The starting design is an antibody Fv that sits across helices and adjoining loops of a Rap1a immunity protein domain-containing protein from Vibrio.

Target: MMKKWIVLGLATLCSYSALASNQTTGGQLAIWCQAGPLSKPHNARLEGGCNGYLMGFIESHGFSQAQGNAALFCIPDSVSQTERVQTYIDFIKKNPEFKETSRIHAVTTALMRAYPCPVQKQMR

Starting design: VH: EVQLVESGGGLVQPGGSLRLSCATSGYIYNFFALHWMRQAPGKGLEWVAGIYTLFGTTSYADSVKGRFTISVDKSKNTLYLQMNSLRAEDTAVYYCARQPRPTTDHPSFGPDVWGQGTLVTVSS VL: DIQMTQSPSSLSASVGDRVTITCRASQDIDGYLNWYQQKPGKAPKLLIYYASRLQSGVPSRFSGSGSGTDYTLTISSLQPEDFATYYCQQDLRLPLTFGAGTKVEIK

Co-folded model of the target and the binder:
């Protein structure tokens, strides 16, 4: 591995940035989510990554649901973004196996467990 | 009601291979996960492997890592367990079981539907 | 891994008896605890999920309780069809782990 035979890479040697973004794990997201104003040190870029991902995912899920697709989770309107972030942090602490999964898998499972829907619609 | 039916068990020599199948009557995208469990004669229940059906993420018990491969064929609605390098201690009845998605009325991933099992005997 | 310690390993009881089986997890499992019944030659059947919720079709004489690390299955009035082996199982995280089982026999 040339660390940085990056420039040589086939895609295989690689743009670090592009490949790293494709491999974001549930553990990495949890680290971002713990970088908020009360962390030491506070890291606004990581905190923004956490909030941006969660807000985007939840909004996209809501859009899909509005188009008639079955919901995977049902977050009450009273649940704040801060609470959603804390829910995810707590989930990863309790379920460390999701540190190694993709972040979409980890987030989806965390939200399913914390915010189940009243009825699960079957597909087909 | 979802039903699971295992097949493919039999007698095999140590070091041999066997593939188990678990046909499901439910659409596997609606499940949270599918698992293989086993029970050696006269012994308790042991988790062997699992697959998160929506995300395709797999996990294995330490005793079978590198030897067993869990997979699904979504077009056939069937779960598989490829067992290689079999050992005498792998002798057991193998069950498949599904984990449902939680709802507010059933807020748990608890495995709720099991097949009737298929016997695997590893003996010289 | 979360170890599940189930007690007793066996018990003898008469029809009509109250039976209690306990299960202890090696760490807090937040109520993610299931109870199964297994009869010889049969697959396990889910009785109780999420510590205390009764599975559909299971008689009301079965109940579950507990929190944290300590959980209990109770059969309020044992019936002839209840002679079986019972397992607790946690589903908080992988690997899914089971207690060693409690065999309930006719006295």
């Amino acid at each position: 591995m040339m660390k940085k035979w990056i420039v040589l890479g086939l895609a295989t040697l690689c743009s670090y940035s592009a490949l790293a973004s494709n491999q974001t794990t549930g553990g990495q997201l949890a680290i971002w989510c713990q970088a908020g104003p009360l962390s030491k040190p506070h890291n606004a870029r990581l905190e923004g990554g956490c909030n941006g991902y969660l807000m985007g995912f939840i909004e996209s899920h809501g859009f899909s649901q509005a188009q008639g697709n079955a919901a995977l989770f049902c977050i009450p309107d009273s649940v704040s973004q801060t609470e959603r972030v804390q829910t995810y942090i707590d989930f990863i602490k309790k379920n460390p196996e999701f540190k190694e999964t993709s972040r979409i898998h980890a987030v989806t499972t965390a939200l399913m467990r914390a915010y189940p829907c009243p009825v699960q619609k079957q597909m087909r | 009601e979802v039903q699971l039916v295992e097949s493919g068990g039999g007698l095999v020599q140590p070091g041999g291979s066997l593939r188990l199948s678990c046909a499901t009557s439910g659409y596997i995208y609606n499940f949270f996960a599918l698992h293989w469990m086993r029970q050696a004669p006269g012994k308790g229940l042991e988790w062997v492997a699992g697959i998160y059906t929506l995300f395709g993420t797999t996990s294995y018990a330490d005793s079978v890592k590198g030897r067993f491969t869990i997979s699904v064929d979504k077009s056939k609605n069937t779960l598989y367990l490829q067992m290689n390098s079999l050992r005498a201690e792998d002798t057991a009845v193998y069950y498949c079981a599904r984990q449902p998605r939680p709802t507010t009325d059933h807020p748990s991933f608890g495995p709720d539907v099991w097949g009737q099992g298929t016997l695997v005997t590893v003996s010289s | 891994d979360i170890q599940m310690t189930q007690s007793p390993s066996s018990l003898s009881a008469s029809v009509g008896d109250r039976v209690t089986i306990t299960c202890r997890a090696s760490q807090d499992i937040d109520g993610y605890l299931n109870w199964y019944q297994q009869k010889p030659g049969k697959a396990p059947k889910l009785l109780i999920y999420y510590a205390s919720r009764l599975q559909s079709g299971v008689p009301s004489r079965f109940s579950g309780s507990g929190s944290g690390t300590d959980y209990t299955l109770t059969i309020s009035s044992l019936q002839p069809e209840d002679f079986a082996t019972y397992y607790c199982q946690q589903d908080l995280r992988l690997p899914l782990t089971f207690g060693a089982g409690t065999k309930v026999e006719i006295k």

Binder residues are marked HC (heavy chain) or LC (light chain) and numbered sequentially along each chain; unmarked residues are the target's. HC Y52, F55 and T57 gather around the target's H105, while HC CDR3 reaches from M112 and R113 to the P116–P118 loop. The LC runs along the target's K94–E97 stretch and also meets R113. All structures and changes in binding here are predictions, not measurements. Each round is compared with the baseline, the best design so far.

## Round 1: HC T104F

The swap HC T104F ranks far worse and is dropped. The threonine lies against P116, C117 and P118, sharing a main-chain hydrogen bond with C117. Phenylalanine keeps that bond but rests only against P118, suggesting that a large ring fits this loop poorly.

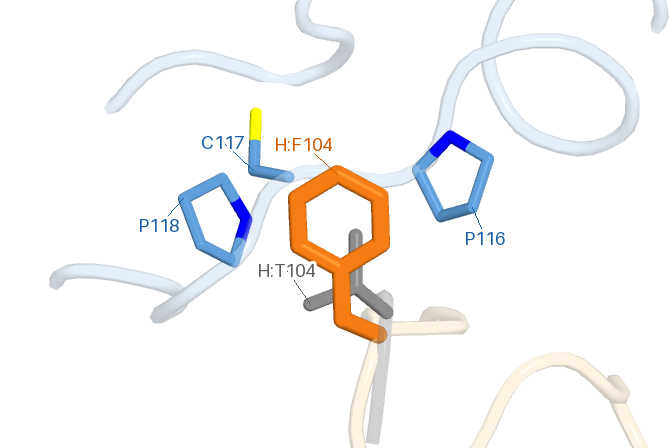
HC T104F beside target P116, C117 and P118, with the old side chain gray, the new one orange and target residues blue. The close-ups each come from a single predicted structure, whose polar contacts are dashed; the discussion ignores those that don't recur across predictions.

## Round 2: LC D30E

LC D30E is predicted to weaken binding, so aspartate stays. Both acids form a salt bridge with K94, and glutamate also leans against it, but HC F109 loses M112. The extra methylene may subtly disturb how the Fv sits.

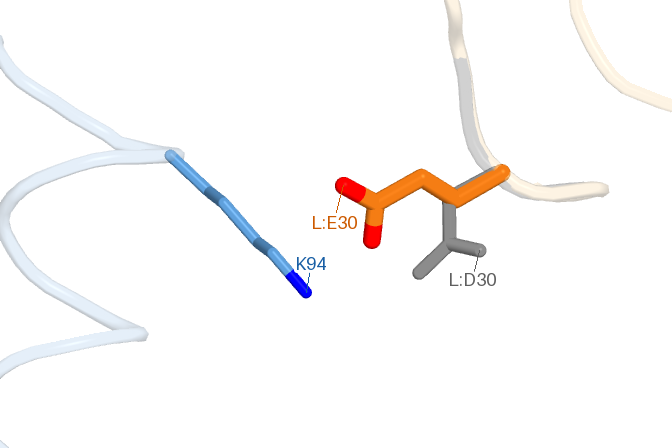
LC D30E and target K94, with the old binder overlaid on the new pose.

## Round 3: HC F55Y, LC R93N

With HC F55Y and LC R93N, predicted binding is greatly reduced, and neither is kept. In the baseline, the phenylalanine nestles against I104, H105 and T108, while the arginine contacts P96 and hydrogen-bonds to the K94 backbone. The variant cannot be placed reliably. Burying a hydroxyl or losing arginine's reach could each be costly.

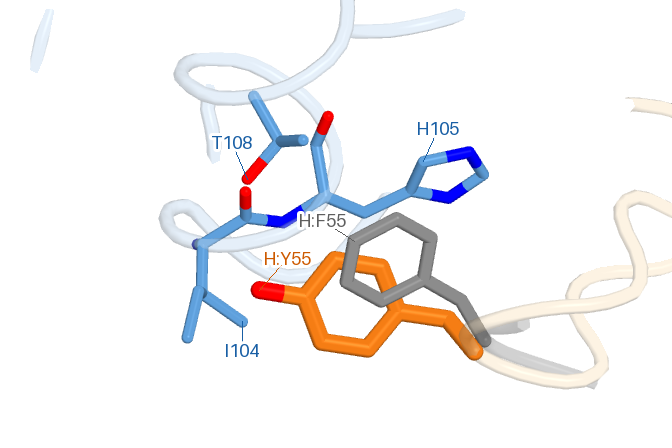
HC F55Y near target I104, H105 and T108, with the variant overlaid on the earlier pose.

## Round 4: HC Y52F, HC F109I, LC R93K

Together, HC Y52F, HC F109I and LC R93K rank far worse and are discarded. HC F52 keeps H105 but loses F98. HC I109 gives up the ring's contacts with M112 and R113, and LC Y32 loses R113 too. LC K93 meets E97 instead of K94 and P96. Uncovering R113 is a plausible cause, though no swap is isolated.

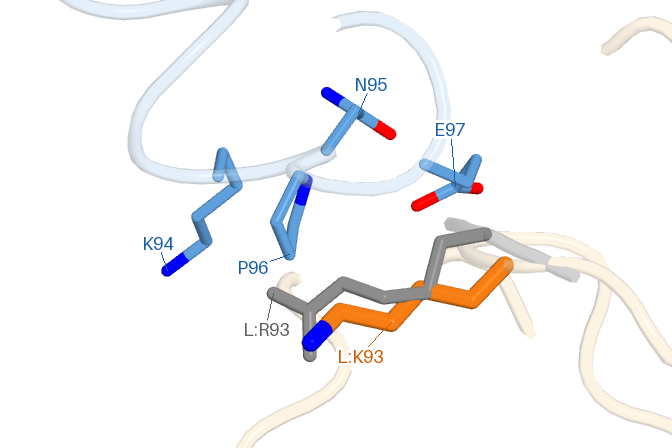
LC R93K beside target K94, N95, P96 and E97.

## Round 5: HC Y52W, HC R101Y, LC L94F

HC Y52W, HC R101Y and LC L94F are predicted to strengthen binding, and all enter the baseline. Where arginine met only M112, HC Y101 also reaches L72 and K121; an aromatic ring may suit the nonpolar leucine and methionine better. HC W52 holds H105 but not F98, LC F94 retains the main-chain bond to E97, and HC T104 loses its packing against C117. The gain belongs to the three as a set.

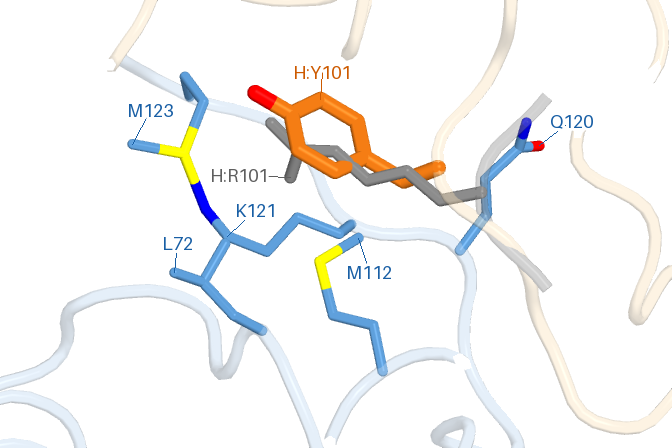
HC R101Y among target L72, M112, Q120, K121 and M123.

## Round 6: LC Y32W

Predicted binding is reduced by LC Y32W, so tyrosine remains. Either ring lies against R113, but with tryptophan the Fv moves, perhaps to accommodate its bulk. HC P102 gains L72, LC Y50 gains P116, and LC R53 bonds to the C117 backbone. These apparently do not repay HC Y101 losing M112 and K121, and HC N30 losing a hydrogen bond to the M123 backbone.

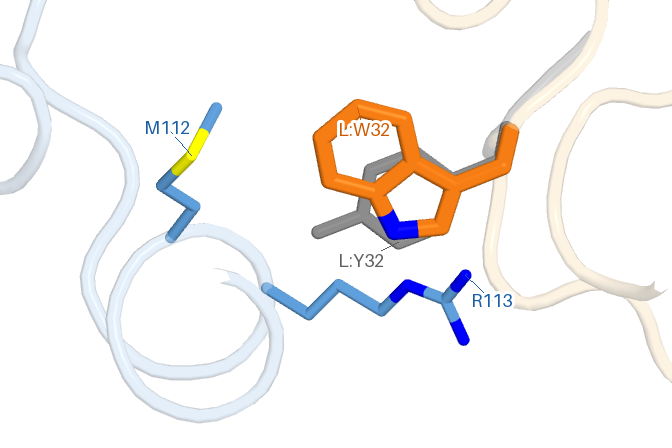
LC Y32W near target M112 and R113, with the old binder overlaid on the new pose.

## Round 7: HC Q99T

HC Q99T ranks better and is carried forward. Neither residue touches the target consistently, so the effect is probably indirect, perhaps through the base of HC CDR3. HC W52 picks up F98 and LC F94 settles against E97, while HC F55 loses I104 and HC Y101 loses K121.

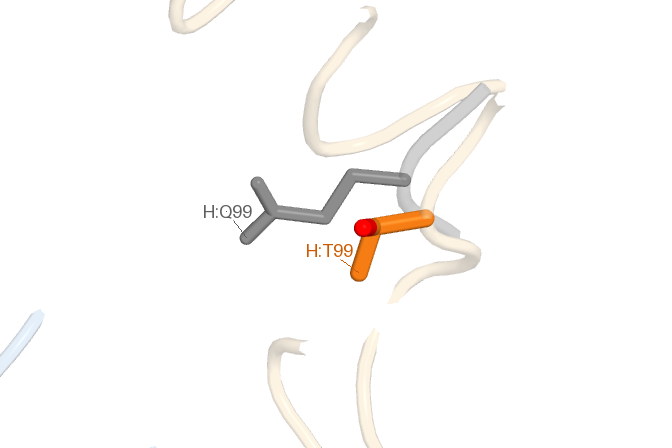
HC Q99T, with no target residue close enough to draw.

## Round 8: HC N30S

Predicted binding is essentially unchanged by HC N30S, and the baseline stands. Asparagine only grazes Q122 and M123, and serine grazes M123 alone, so there seems little to lose.

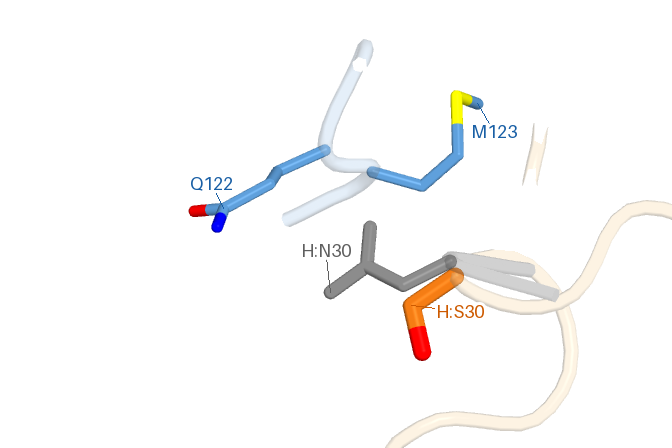
HC N30S near target Q122 and M123.

## Round 9: HC P107I, HC F109Y, LC D91E

Combining HC P107I, HC F109Y and LC D91E is predicted to weaken binding sharply; none is retained. The Fv shifts, and HC I107 reaches V119 where proline brushed R113. HC Y109 leaves T109 and R113 to skim M112 and P116, and LC E91 loses the main-chain bond to R113. Elsewhere, I104 is regained and F98 passes from HC W52 to LC F94, but HC Y101 loses M112 and HC T104 loses P116. Again, a looser hold on R113 may matter.

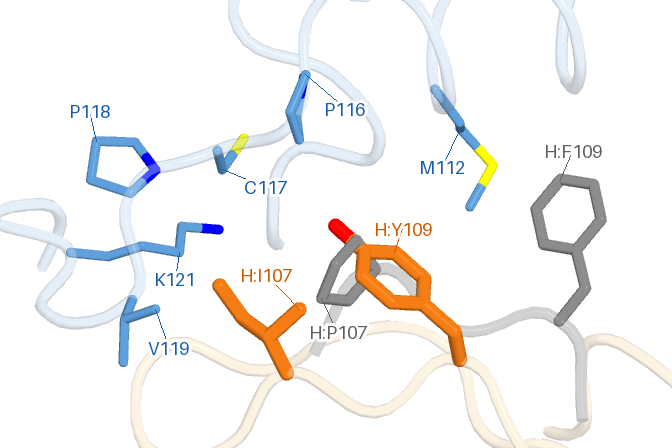
HC F109Y and HC P107I near target M112, P116–V119 and K121, with the old binder overlaid on the new pose.

## Round 10: HC N30R

HC N30R ranks about level with the baseline and is not adopted. Arginine turns a glancing contact into packing and a hydrogen bond with Q122. A bond near the target's probably mobile terminus may be worth little.

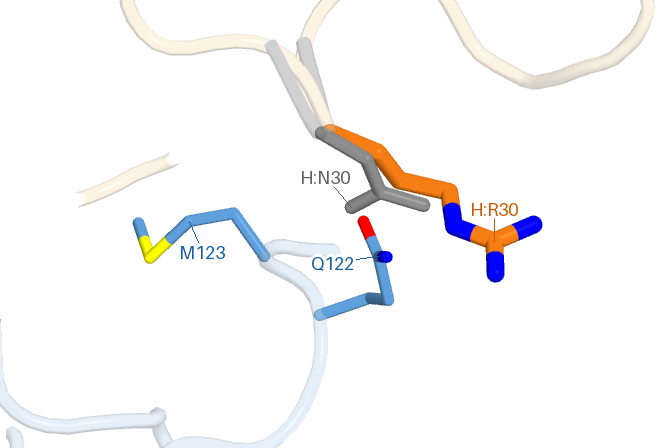
HC N30R beside target Q122 and M123.

## Round 11: HC F109Y, LC Y32F, LC L92Y

The set HC F109Y, LC Y32F and LC L92Y ranks far worse and is dropped. All three original residues engage R113, the rings by packing and the leucine through its backbone, which also bonds to N95. No dependable pose emerges for the variant, so its contacts cannot explain the result.

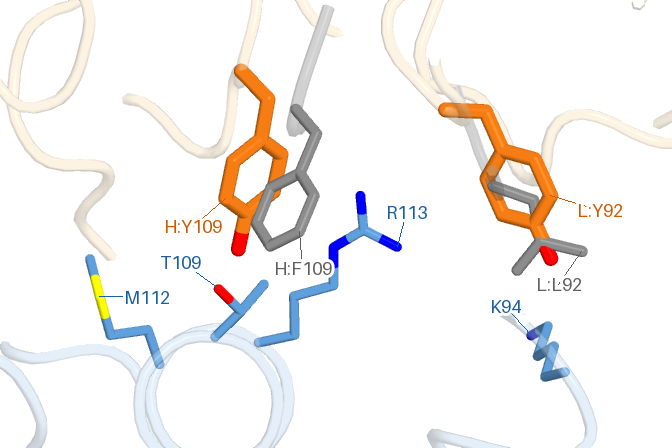
LC L92Y and HC F109Y with target K94, T109, M112 and R113.

## Round 12: HC Y27N

HC Y27N leaves predicted binding about the same, and tyrosine stays. Its initial contact with R124 has already lapsed in the baseline, and asparagine finds no lasting partner either.

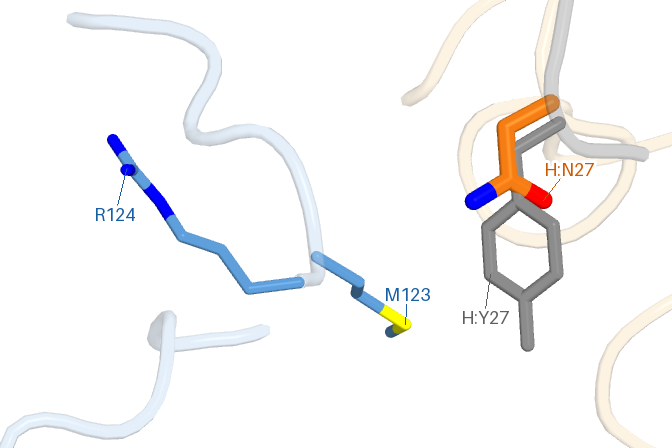
HC Y27N near target M123 and R124.

## Round 13: HC F32L, HC G110T

Predicted binding is improved by HC F32L with HC G110T, and both join the baseline. Leucine keeps the ring's contact with M112, while threonine, like glycine, has no persistent target partner. HC W52 gains T109, and LC F94 loses its packing against E97. The loops may settle more favorably, but neither swap can be credited alone.

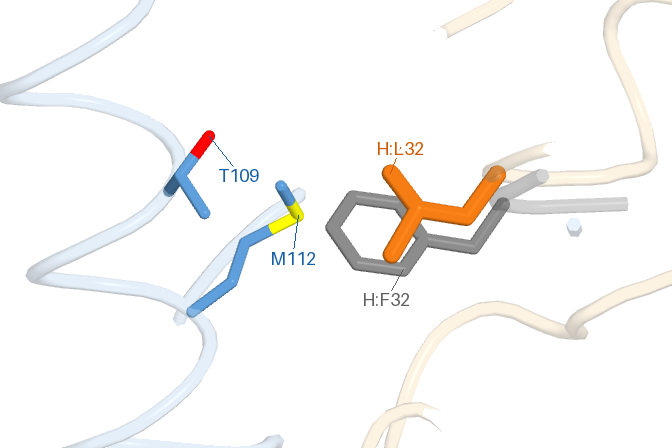
HC F32L beside target T109 and M112.

## Round 14: HC L32F, HC P107A

Pairing HC L32F with HC P107A ranks far worse, so the baseline holds. The restored phenylalanine still meets M112, but HC W52 loses T109. Proline brushed R113 and P116; alanine brushes only P116. Such small contact changes hardly explain the drop, and losing proline's rigidity may contribute.

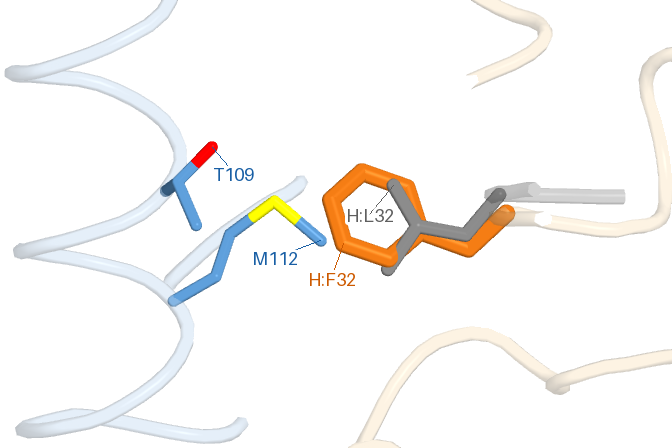
HC L32F beside target T109 and M112.

## Round 15: HC T57Y, HC T104D, LC L92F

HC T57Y, HC T104D and LC L92F greatly reduce predicted binding and are set aside. HC Y57 adds T101 but forfeits the hydrogen bond to H105. HC D104 trades P116 for a bond to the V119 backbone. LC F92 gains K94 but loses its main-chain bond to N95. The new contacts seem not to compensate for the old.

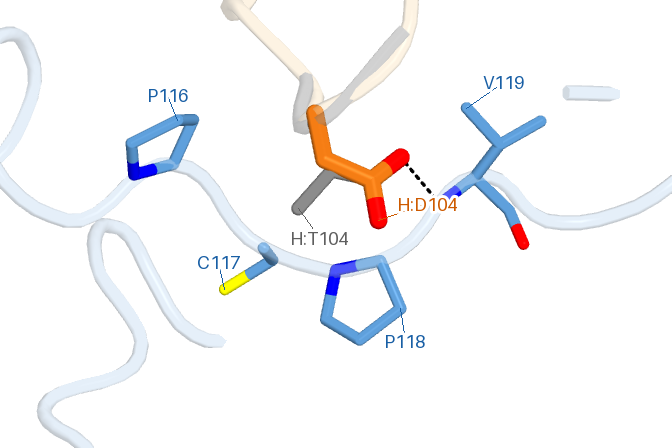
HC T104D beside target P116, C117, P118 and V119.

## What the target favors

The best design comes from round 13 and ranks far better than the start, with a confidently predicted interface. It carries HC F32L, Y52W, Q99T, R101Y and G110T, plus LC L94F.

Final design: VH: EVQLVESGGGLVQPGGSLRLSCATSGYIYNFLALHWMRQAPGKGLEWVAGIWTLFGTTSYADSVKGRFTISVDKSKNTLYLQMNSLRAEDTAVYYCARTPYPTTDHPSFTPDVWGQGTLVTVSS VL: DIQMTQSPSSLSASVGDRVTITCRASQDIDGYLNWYQQKPGKAPKLLIYYASRLQSGVPSRFSGSGSGTDYTLTISSLQPEDFATYYCQQDLRFPLTFGAGTKVEIK

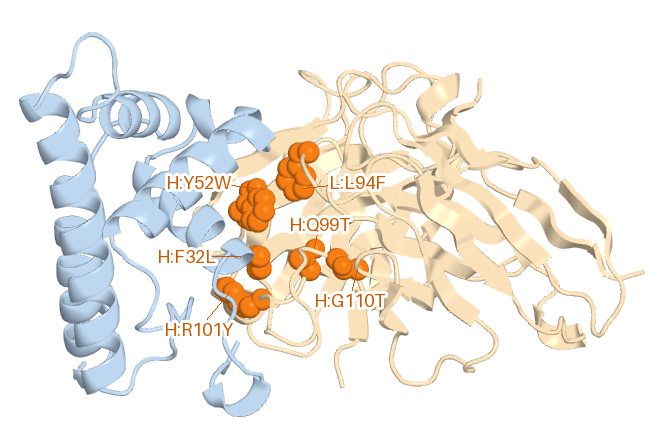
The whole final complex, with the target pale blue, the binder pale orange and side chains that differ from the start as orange spheres.

The predictions favor aromatic and nonpolar cover for the helical face: HC W52 and HC F55 around H105, with HC T57 supplying a hydrogen bond, and HC L32 and HC Y101 against M112. R113 is held by the rings of HC F109 and LC Y32 and the backbones of LC D91 and LC L92. On the flanks, they favor a compact threonine at HC 104 beside the proline-rich loop, the shorter acid at LC 30 facing K94, and probably arginine at LC 93. Threonine at HC 99 helps without steady target contact.

The predictions disfavor extra bulk at HC 104 and LC 32. Every variant replacing HC F109, HC P107, LC L92 or LC R93 also ranks far worse, though always with other swaps present. Changes at HC 27 and HC 30 make little difference, so the priority appears to be preserving the fit around H105, M112 and R113 rather than adding contacts at the target's tail.